The target is a urease accessory protein UreE C-terminal domain-containing protein from Verrucomicrobiales.

Target sequence: MSKASPILVTRALESGADGAVPVQVGRHNLQKRRWRAVADDGTELAVTLPDAVADGAFLDGGARCFRVVQEPEEVVVIALPGTAELAAKIGWYLGNRHIPVEVREDEIVVEAFPTLTDSLRRIGIGYSERMDVLRCGPHSSGHRH

Starting minibinder sequence: MTPEELLKKLLKEVRKLYKKGMDDDKINEEKKKKIKKESKKKGWSKEIKEILIILIQALLWWLENGDDEDEAQEIVVNHFKALFGQ

In silico complex, binder last:
């Protein structure tokens, strides 16, 4: 049985109009070139792009423009320590394990999963948890591999 | 042959290959090669070549989601017409 057809989106726009309709999309989907989502006006989008897009991107929906709004997710937050040595050790630890991070002015924001927090407790690194938008730089699919 | 005619031809071929169980990546590469060859032969714009490649990927993804094949093909063709055709 066929279902309601989504709007096919095949390209992003360099800029959008003020009336762009938001579409909430999780980080894992945004890392892909192909995904589906329902925009705030109820429009279903089927996205197939040449390159993945990031939070804030504009999508060409033909008669309507859509704006990607990345969904918040559970994150682990590590306050940047007061010494460069400790900050570098934490960065090396996370990088060596290929854990996606976002470095901010005063904290490192990391994808939340149980093995991470167990590991941090074992090595004595303090952390907190919250909902936030995680923007992982080097894992953007805009950097082709 | 026009870009729209090539698209329609390739979509039919993609559906056949998909039904036979051919790997999506292999289908995409085969049709990408055909599109590049015909585009070079006919002097089509880069934009037309690129959208044709993307629309093959879109059909395959739609088929993977279990959507109706005829509807998926129609949506893809209509999308091309909206961008470049009449």
């Amino acid at each position: 049985m066929s279902k309601a057809s989504p709007i096919l989106v095949t390209r992003a726009l360099e800029s959008g109009a003020d009336g762009a309709v938001p579409v909430q999309v999780g980080r894992h989907n945004l890392q892909k070139r192909r995904w589906r989502a329902v925009a705030d006006d109820g429009t279903e989008l089927a996205v197939t792009l040449p390159d993945a897009v990031a939070d804030g991107a504009f999508l060409d929906g033909g008669a309507r423009c859509f704006r990607v709004v990345q969904e918040p997710e559970e994150v682990v937050v590590i306050a940047l320590p007061g010494t460069a040595e400790l900050a570098a050790k934490i960065g090396w630890y996370l990088g060596n394990r290929h854990i996606p991070v976002e470095v901010r002015e005063d904290e490192i924001v990391v994808e939340a999963f149980p093995t991470l927090t167990d590991s941090l407790r074992r090595i004595g690194i303090g952390y907190s948890e919250r909902m936030d938008v995680l923007r992982c730089g080097p894992h953007s699919s805009g950097h082709r591999h | 042959m026009t870009p729209e005619e090539l698209l329609k031809k390739l979509l039919k071929e993609v559906r056949k290959l998909y039904k036979k169980g051919m790997d999506d990546d292999k289908i995409n590469e085969e049709k990408k090669k055909k599109i590049k060859k015909e585009s070079k032969k006919k002097g089509w714009s880069k934009e037309i070549k690129e959208i044709l490649i993307i629309l093959i990927q879109a059909l395959l993804w739609w088929l993977e989601n279990g959507d109706d094949e005829d509807e998926a093909q129609e949506i893809v063709v209509n999308h091309f017409k909206a961008l470049f055709g009449q």

Every structure and binding effect described here is computed, not measured.

What does I54V do to the interaction with the target? Ile54, on the binder's third helix, rests against the target's Thr10, Thr48 and Pro50. The change is predicted to loosen the interaction, so the starting design stays. The mutant cannot be placed reliably on the target. Valine is just a carbon shorter than isoleucine, which suggests that the extra reach matters here.

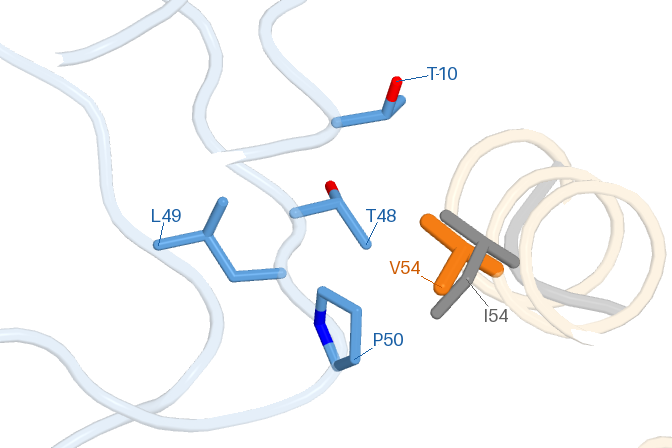
I54V beside target Thr10, Thr48, Leu49 and Pro50, with the old side chain in gray, the new one in orange and target residues in blue. Dashes in these pictures mark polar contacts in a single prediction; the text counts only contacts that most of the models share.

Would the binder bind better or worse after H79W? His79, on its fourth helix, touches the target's Leu8 and Thr10 and hydrogen-bonds to that threonine. Far worse, the prediction says, and histidine stays. No trustworthy bound structure emerges. Tryptophan's double ring is probably too large to sit where histidine does and offer the same hydrogen bond.

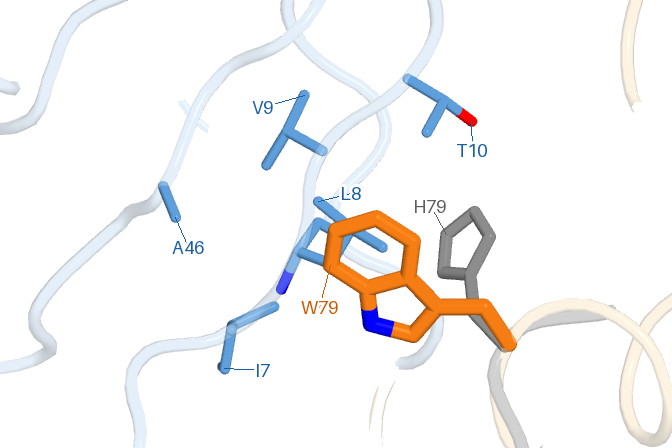
H79W overlaid on the earlier design's pose, near target Leu8 and Thr10.

Is N65Q an upgrade over the starting design? Asn65, on the binder's third helix, only grazes the target's Arg36. Yes, it is a predicted upgrade, and it carries forward. Gln65 settles against Arg36, although binder Ala58 loses touch with target Leu8. Glutamine has the same amide on a longer stalk, which likely lets it close the gap.

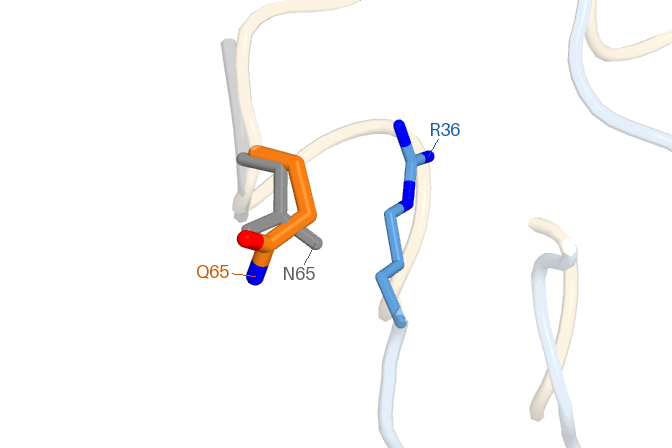
N65Q beside the target's Arg36.

What does I54F do to the interaction? It puts an aromatic ring where the binder's Ile54 meets target Thr10, Thr48 and Pro50. The modelled interaction is much looser than in the best design so far, and the change is dropped. There is no dependable pose to inspect, but a broad, rigid ring may not fit a space that suits isoleucine.

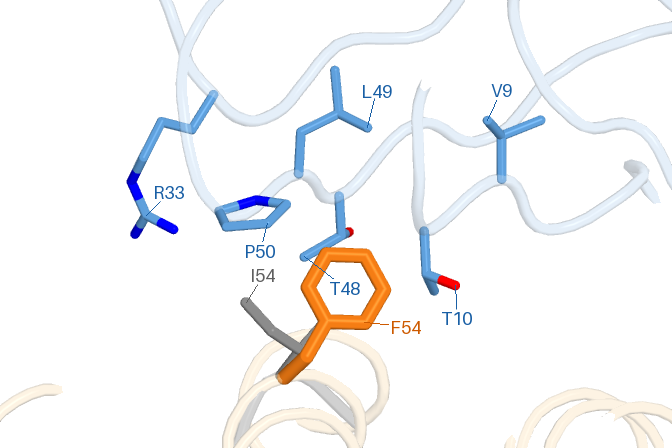
I54F overlaid on the earlier design's pose, near target Thr10, Thr48 and Pro50.

Would binding be better or worse after W61F? The binder's Trp61, also on helix 3, lies across target Arg34, Trp35, Arg36 and Ala46, all in strands. Better, by the prediction, so W61F joins N65Q in the best design so far. Phe61 keeps the contacts with Arg34 and Trp35 and gives up the others. The contacts alone do not explain the gain, though a smaller ring may sit more comfortably against the strand.

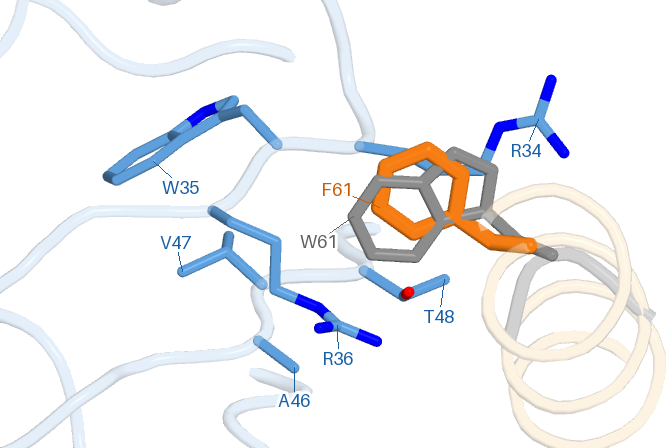
W61F against target Arg34, Trp35, Arg36 and Ala46.

Is I51M+F61I an upgrade over the best design so far? On binder helix 3, Ile51 touches target Thr10, while Phe61 covers target Arg34 and Trp35. No, it is a steep predicted downgrade, and neither change is kept. The mutant's position on the target is uncertain. Losing the flat ring at 61 could be costly, as could a more flexible chain at 51, but this pair cannot separate the two.

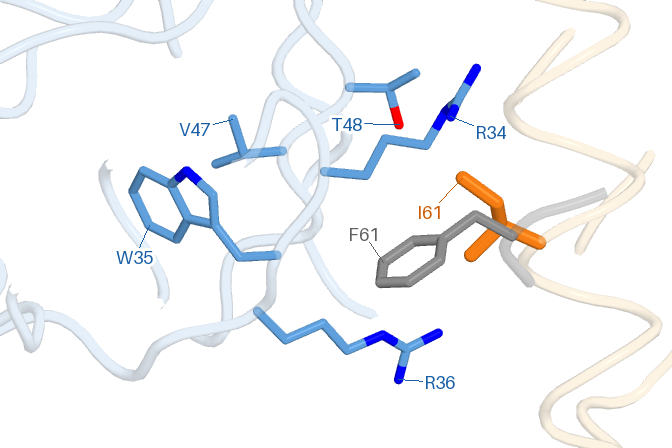
The F61I change of I51M+F61I, near target Arg34, Trp35 and Arg36.

What happens to the interaction with A58L? In the best design so far, Ala58 on helix 3 tucks against the target's Leu8 and Thr48. The interaction is predicted to loosen sharply, so alanine remains. The calculation finds no convincing bound arrangement. Where a lone methyl group already reaches the target, leucine probably wedges the surfaces apart.

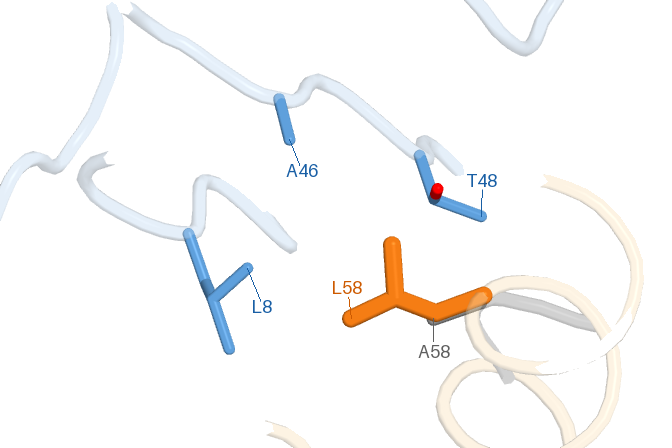
A58L among target Leu8, Ala46 and Thr48.

Would the binder bind better or worse with I51Q+Q57W? Its Ile51 leans on target Thr10, and Gln57, further along the same helix, hydrogen-bonds to target Arg33. It is expected to bind better, and both changes carry forward.

Gln51 now hydrogen-bonds to Thr10. Trp57 spreads over target Arg33, Arg34 and Thr48, with a backbone hydrogen bond to Arg34, and binder Ile54 also reaches target Leu49. An amide suits threonine's hydroxyl, and a broad ring can lie along arginine side chains, so either change or both could be responsible.

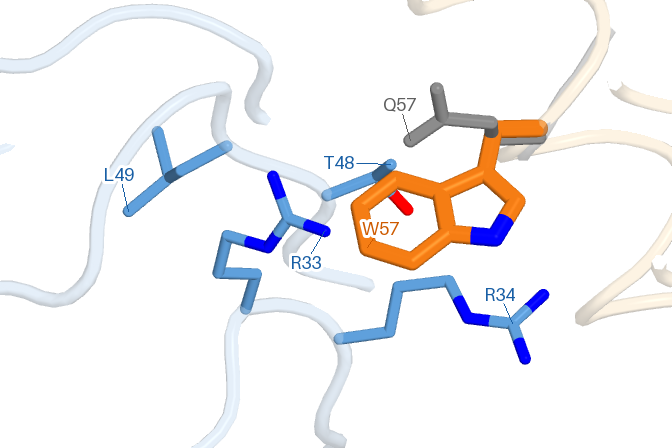
The Q57W change of I51Q+Q57W, near target Arg33, Arg34 and Thr48.

Is D67K an upgrade? Asp67, in a binder loop, forms a salt bridge with the target's Arg36. No, it is a large computed downgrade, and aspartate stays. Lys67 hydrogen-bonds to target Ser5 instead. Among other shifts, binder Leu83 picks up target Arg11, while binder Ile54 and Ile75 lose target Leu49 and Leu8, respectively. The likely problem is the charge reversal, which removes the salt bridge and puts a positive group near arginine.

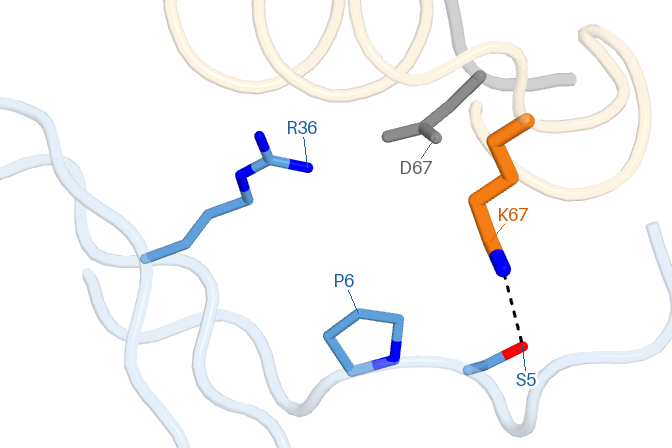
D67K with target Ser5, Pro6 and Arg36.

What does I54Y do to the interaction? The binder's Ile54 now nestles among target Thr10, Thr48, Leu49 and Pro50. The prediction is a much looser interaction, so the change is set aside. No reliable pose is found. As with phenylalanine, the ring is probably the wrong shape, and tyrosine adds a hydroxyl that would need a partner if buried.

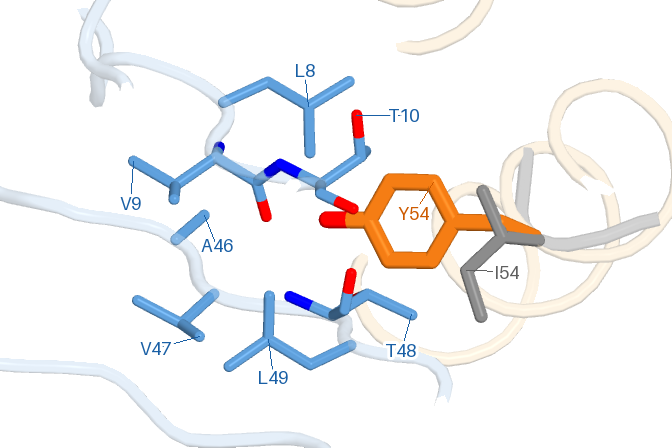
I54Y overlaid on the earlier design's pose, near target Leu8, Thr10, Thr48 and Leu49.

Would binding be better or worse after L60F? Leu60, on binder helix 3, just brushes the target's Arg34. Worse, according to the model, and leucine is retained. Phe60 makes a backbone hydrogen bond to Arg34, and some other contacts appear, but binder Trp57 loses its own bond to that arginine. Binder Ala58 and Trp62 also part from target Thr48 and Ala46, respectively. The added bulk seems to shift how the helix sits.

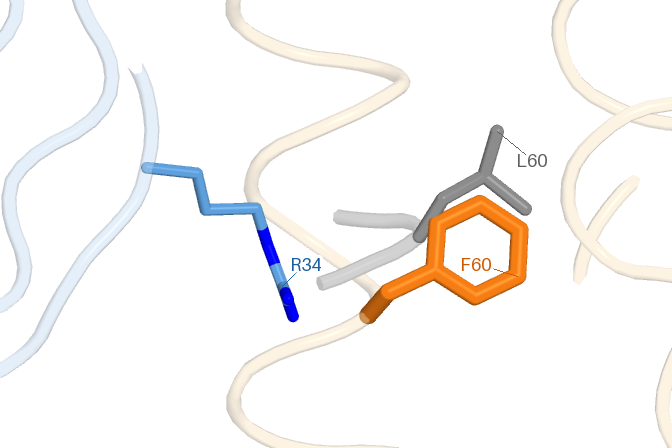
L60F beside the target's Arg34.

Is W57D an upgrade over the best design so far? The binder's Trp57 covers target Arg33, Arg34 and Thr48 and has a backbone hydrogen bond to Arg34. No, it is predicted to be a sideways move, and tryptophan stays. Asp57 forms salt bridges with both arginines while keeping the backbone bond and the Thr48 contact. Charge pairing apparently makes up for the lost ring, so this patch accepts very different chemistries.

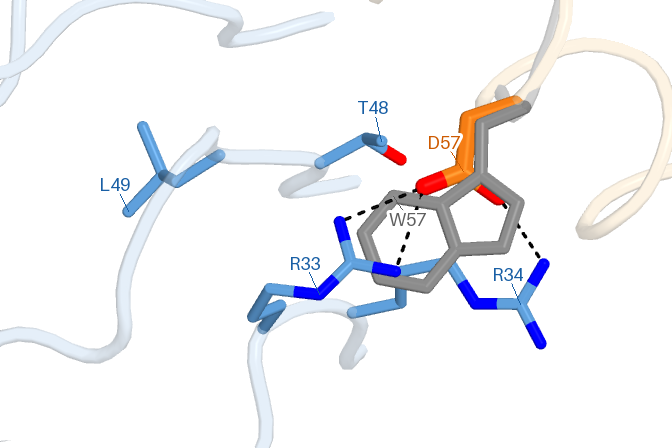
W57D near target Arg33, Arg34 and Thr48.

What does going back with F61W do to the interaction? In the best design so far, Phe61 lies against target Arg34, Trp35 and Arg36. The computed interaction loosens, so phenylalanine is kept. Trp61 touches the same residues, which leaves the difference unexplained by contacts. Still, the swap has now run in both directions, with different neighbors, and favors the smaller ring each time.

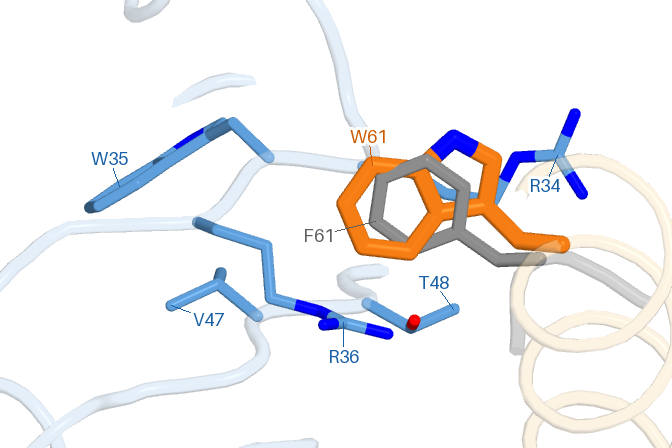
F61W against target Arg34, Trp35 and Arg36.

Would the binder do better or worse with F61E+W62Q? Its Phe61 sits on target Arg34, Trp35 and Arg36, and neighboring Trp62 meets target Pro6 and Ala46. Predicted binding is worse, and both rings stay. Glu61 still touches both arginines and forms a salt bridge with Arg36, but loses Trp35. Gln62 only skims target Leu8 and Arg36. The new charge pair probably cannot repay the lost aromatic surface, though neither change is tested alone.

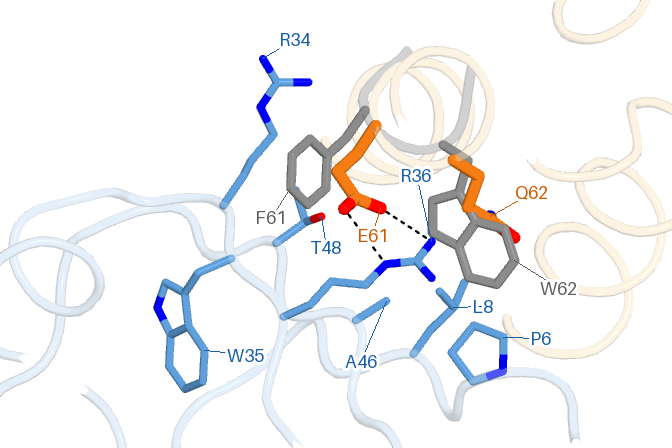
F61E+W62Q near target Pro6, Arg34, Trp35, Arg36 and Ala46.

Is V76L an upgrade? Val76, on binder helix 4, makes only glancing contact with the target's Leu8. No, predicted binding is about the same, and valine remains. Leu76 does reach Leu8, but the binder's Ile75 loses its hold on that residue. This looks like one neighbor taking over from another with no net benefit.

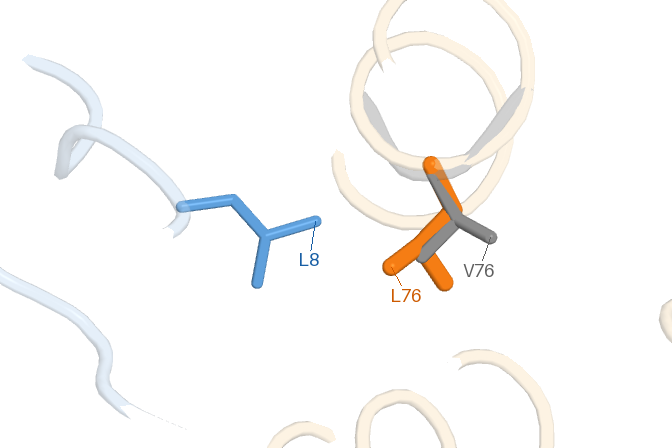
V76L beside the target's Leu8.

How does I54H affect the interaction? It replaces the binder isoleucine that fits among target Thr10, Thr48, Leu49 and Pro50. The interaction is expected to be far looser, and Ile54 stays. The mutant has no well-defined placement. Histidine is both flat and polar, and the results at this position suggest a need for a branched, nonpolar side chain.

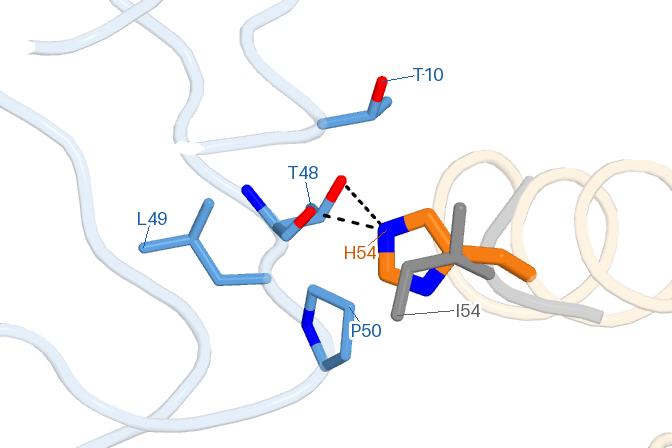
I54H among target Thr10, Thr48, Leu49 and Pro50.

Would binding be better or worse after E64R+D67S? The binder's Glu64, on helix 3, forms a salt bridge with target Arg34, as its Asp67 does with target Arg36. Far worse in the prediction, so both acids are kept. The bound structure is too uncertain to read new contacts from. Removing both negative charges and adding a positive one probably works against this arginine-rich surface, though each change's share is unknown.

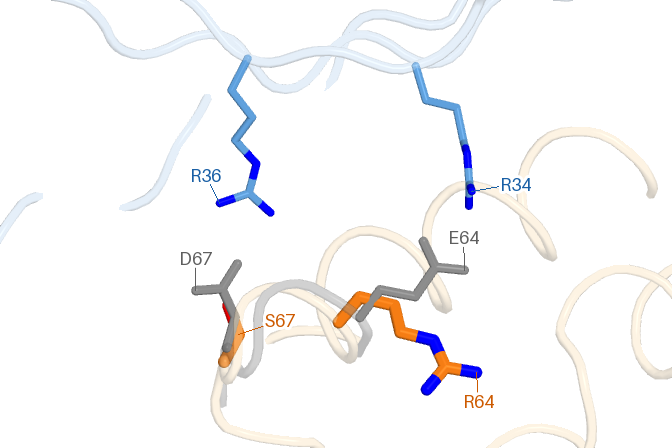
E64R+D67S overlaid on the earlier design's pose, with target Arg34 and Arg36.

Is I54V+F61W an upgrade over the best design so far? Binder Ile54 contacts target Thr10, Thr48, Leu49 and Pro50, and binder Phe61 contacts target Arg34, Trp35 and Arg36. No, it is a predicted downgrade, and neither change is adopted. Val54 loses Leu49, as might be expected of a shorter side chain, while Trp61 keeps phenylalanine's partners. Each change has fared worse alone, so both plausibly contribute.

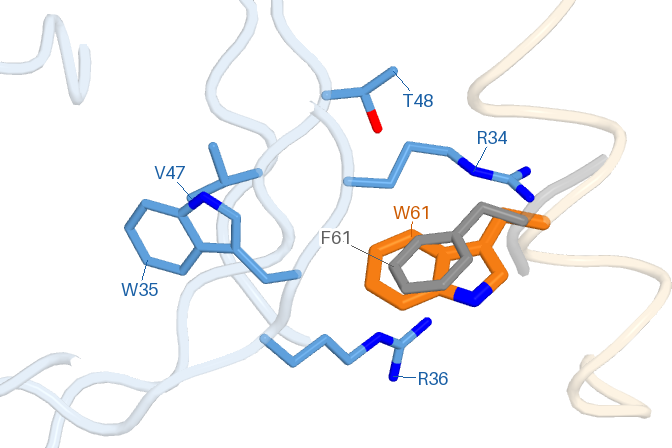
The F61W change of I54V+F61W, near target Arg34, Trp35 and Arg36.

What does I75F do to the interaction? Ile75, on binder helix 4, presses against the target's Leu8. The modelled interaction loosens, and isoleucine stays. Phe75 meets target Ser5 instead, while binder Gln51 gains contact with target Arg11 and binder Phe61 loses target Arg36. A small polar serine is probably a poorer partner than leucine for a hydrophobic side chain.

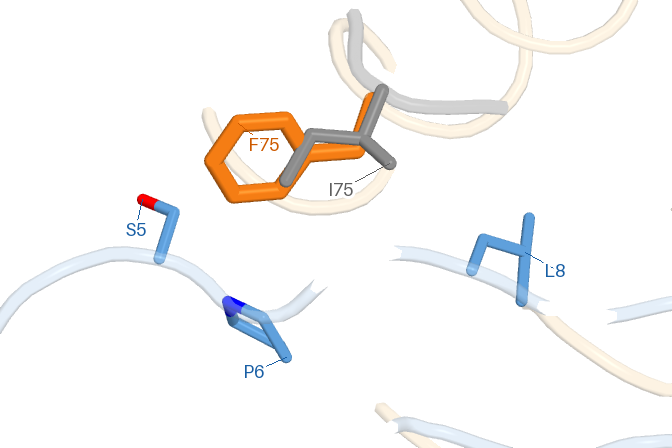
I75F with target Ser5, Pro6 and Leu8.

The best design overall carries I51Q+Q57W+W61F+N65Q. It is predicted to bind far better than the starting design, and its interface is modelled with confidence.

Final sequence: MTPEELLKKLLKEVRKLYKKGMDDDKINEEKKKKIKKESKKKGWSKEIKEQLIILIWALLFWLEQGDDEDEAQEIVVNHFKALFGQ

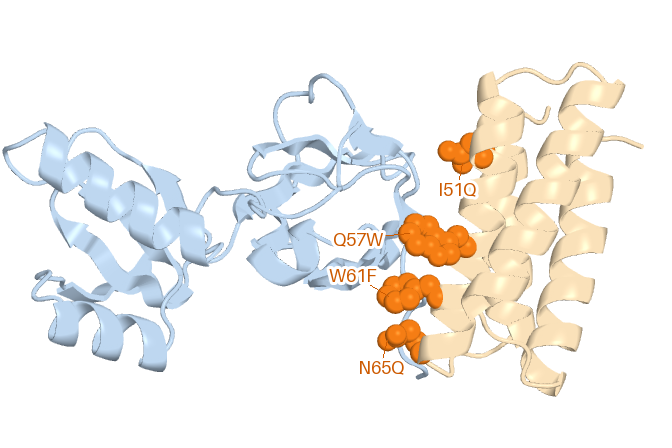
The whole final complex, with the target in pale blue, the binder in pale orange and side chains that differ from the start as orange spheres.

The predictions favor a binder whose third helix fits closely against the target's strands. Position 54 does best with isoleucine, among target Thr10, Thr48, Leu49 and Pro50, and position 58 with a small alanine against Thr48. Phenylalanine is preferred to tryptophan at 61, while the binder's Trp62 covers target Pro6 and Ala46. On helix 4, Ile75 and His79 meet target Leu8. Hydrogen bonds run from binder Gln51 and His79 to target Thr10, and from binder Glu71 to target Ser5.

Around the target's Arg33, Arg34 and Arg36, the predictions favor acids and well-fitted rings. Binder Glu64 and Asp67 supply salt bridges, and position 57 does about equally well with tryptophan or aspartate. Glutamine is favored over asparagine at 65, although it is not a main contact in the final complex. The changes to avoid are those that bring positive charge toward these arginines, strip the rings from binder positions 61 and 62 together, shorten Ile54 or replace it with a ring, or add bulk at 58, 60, 75 or 79.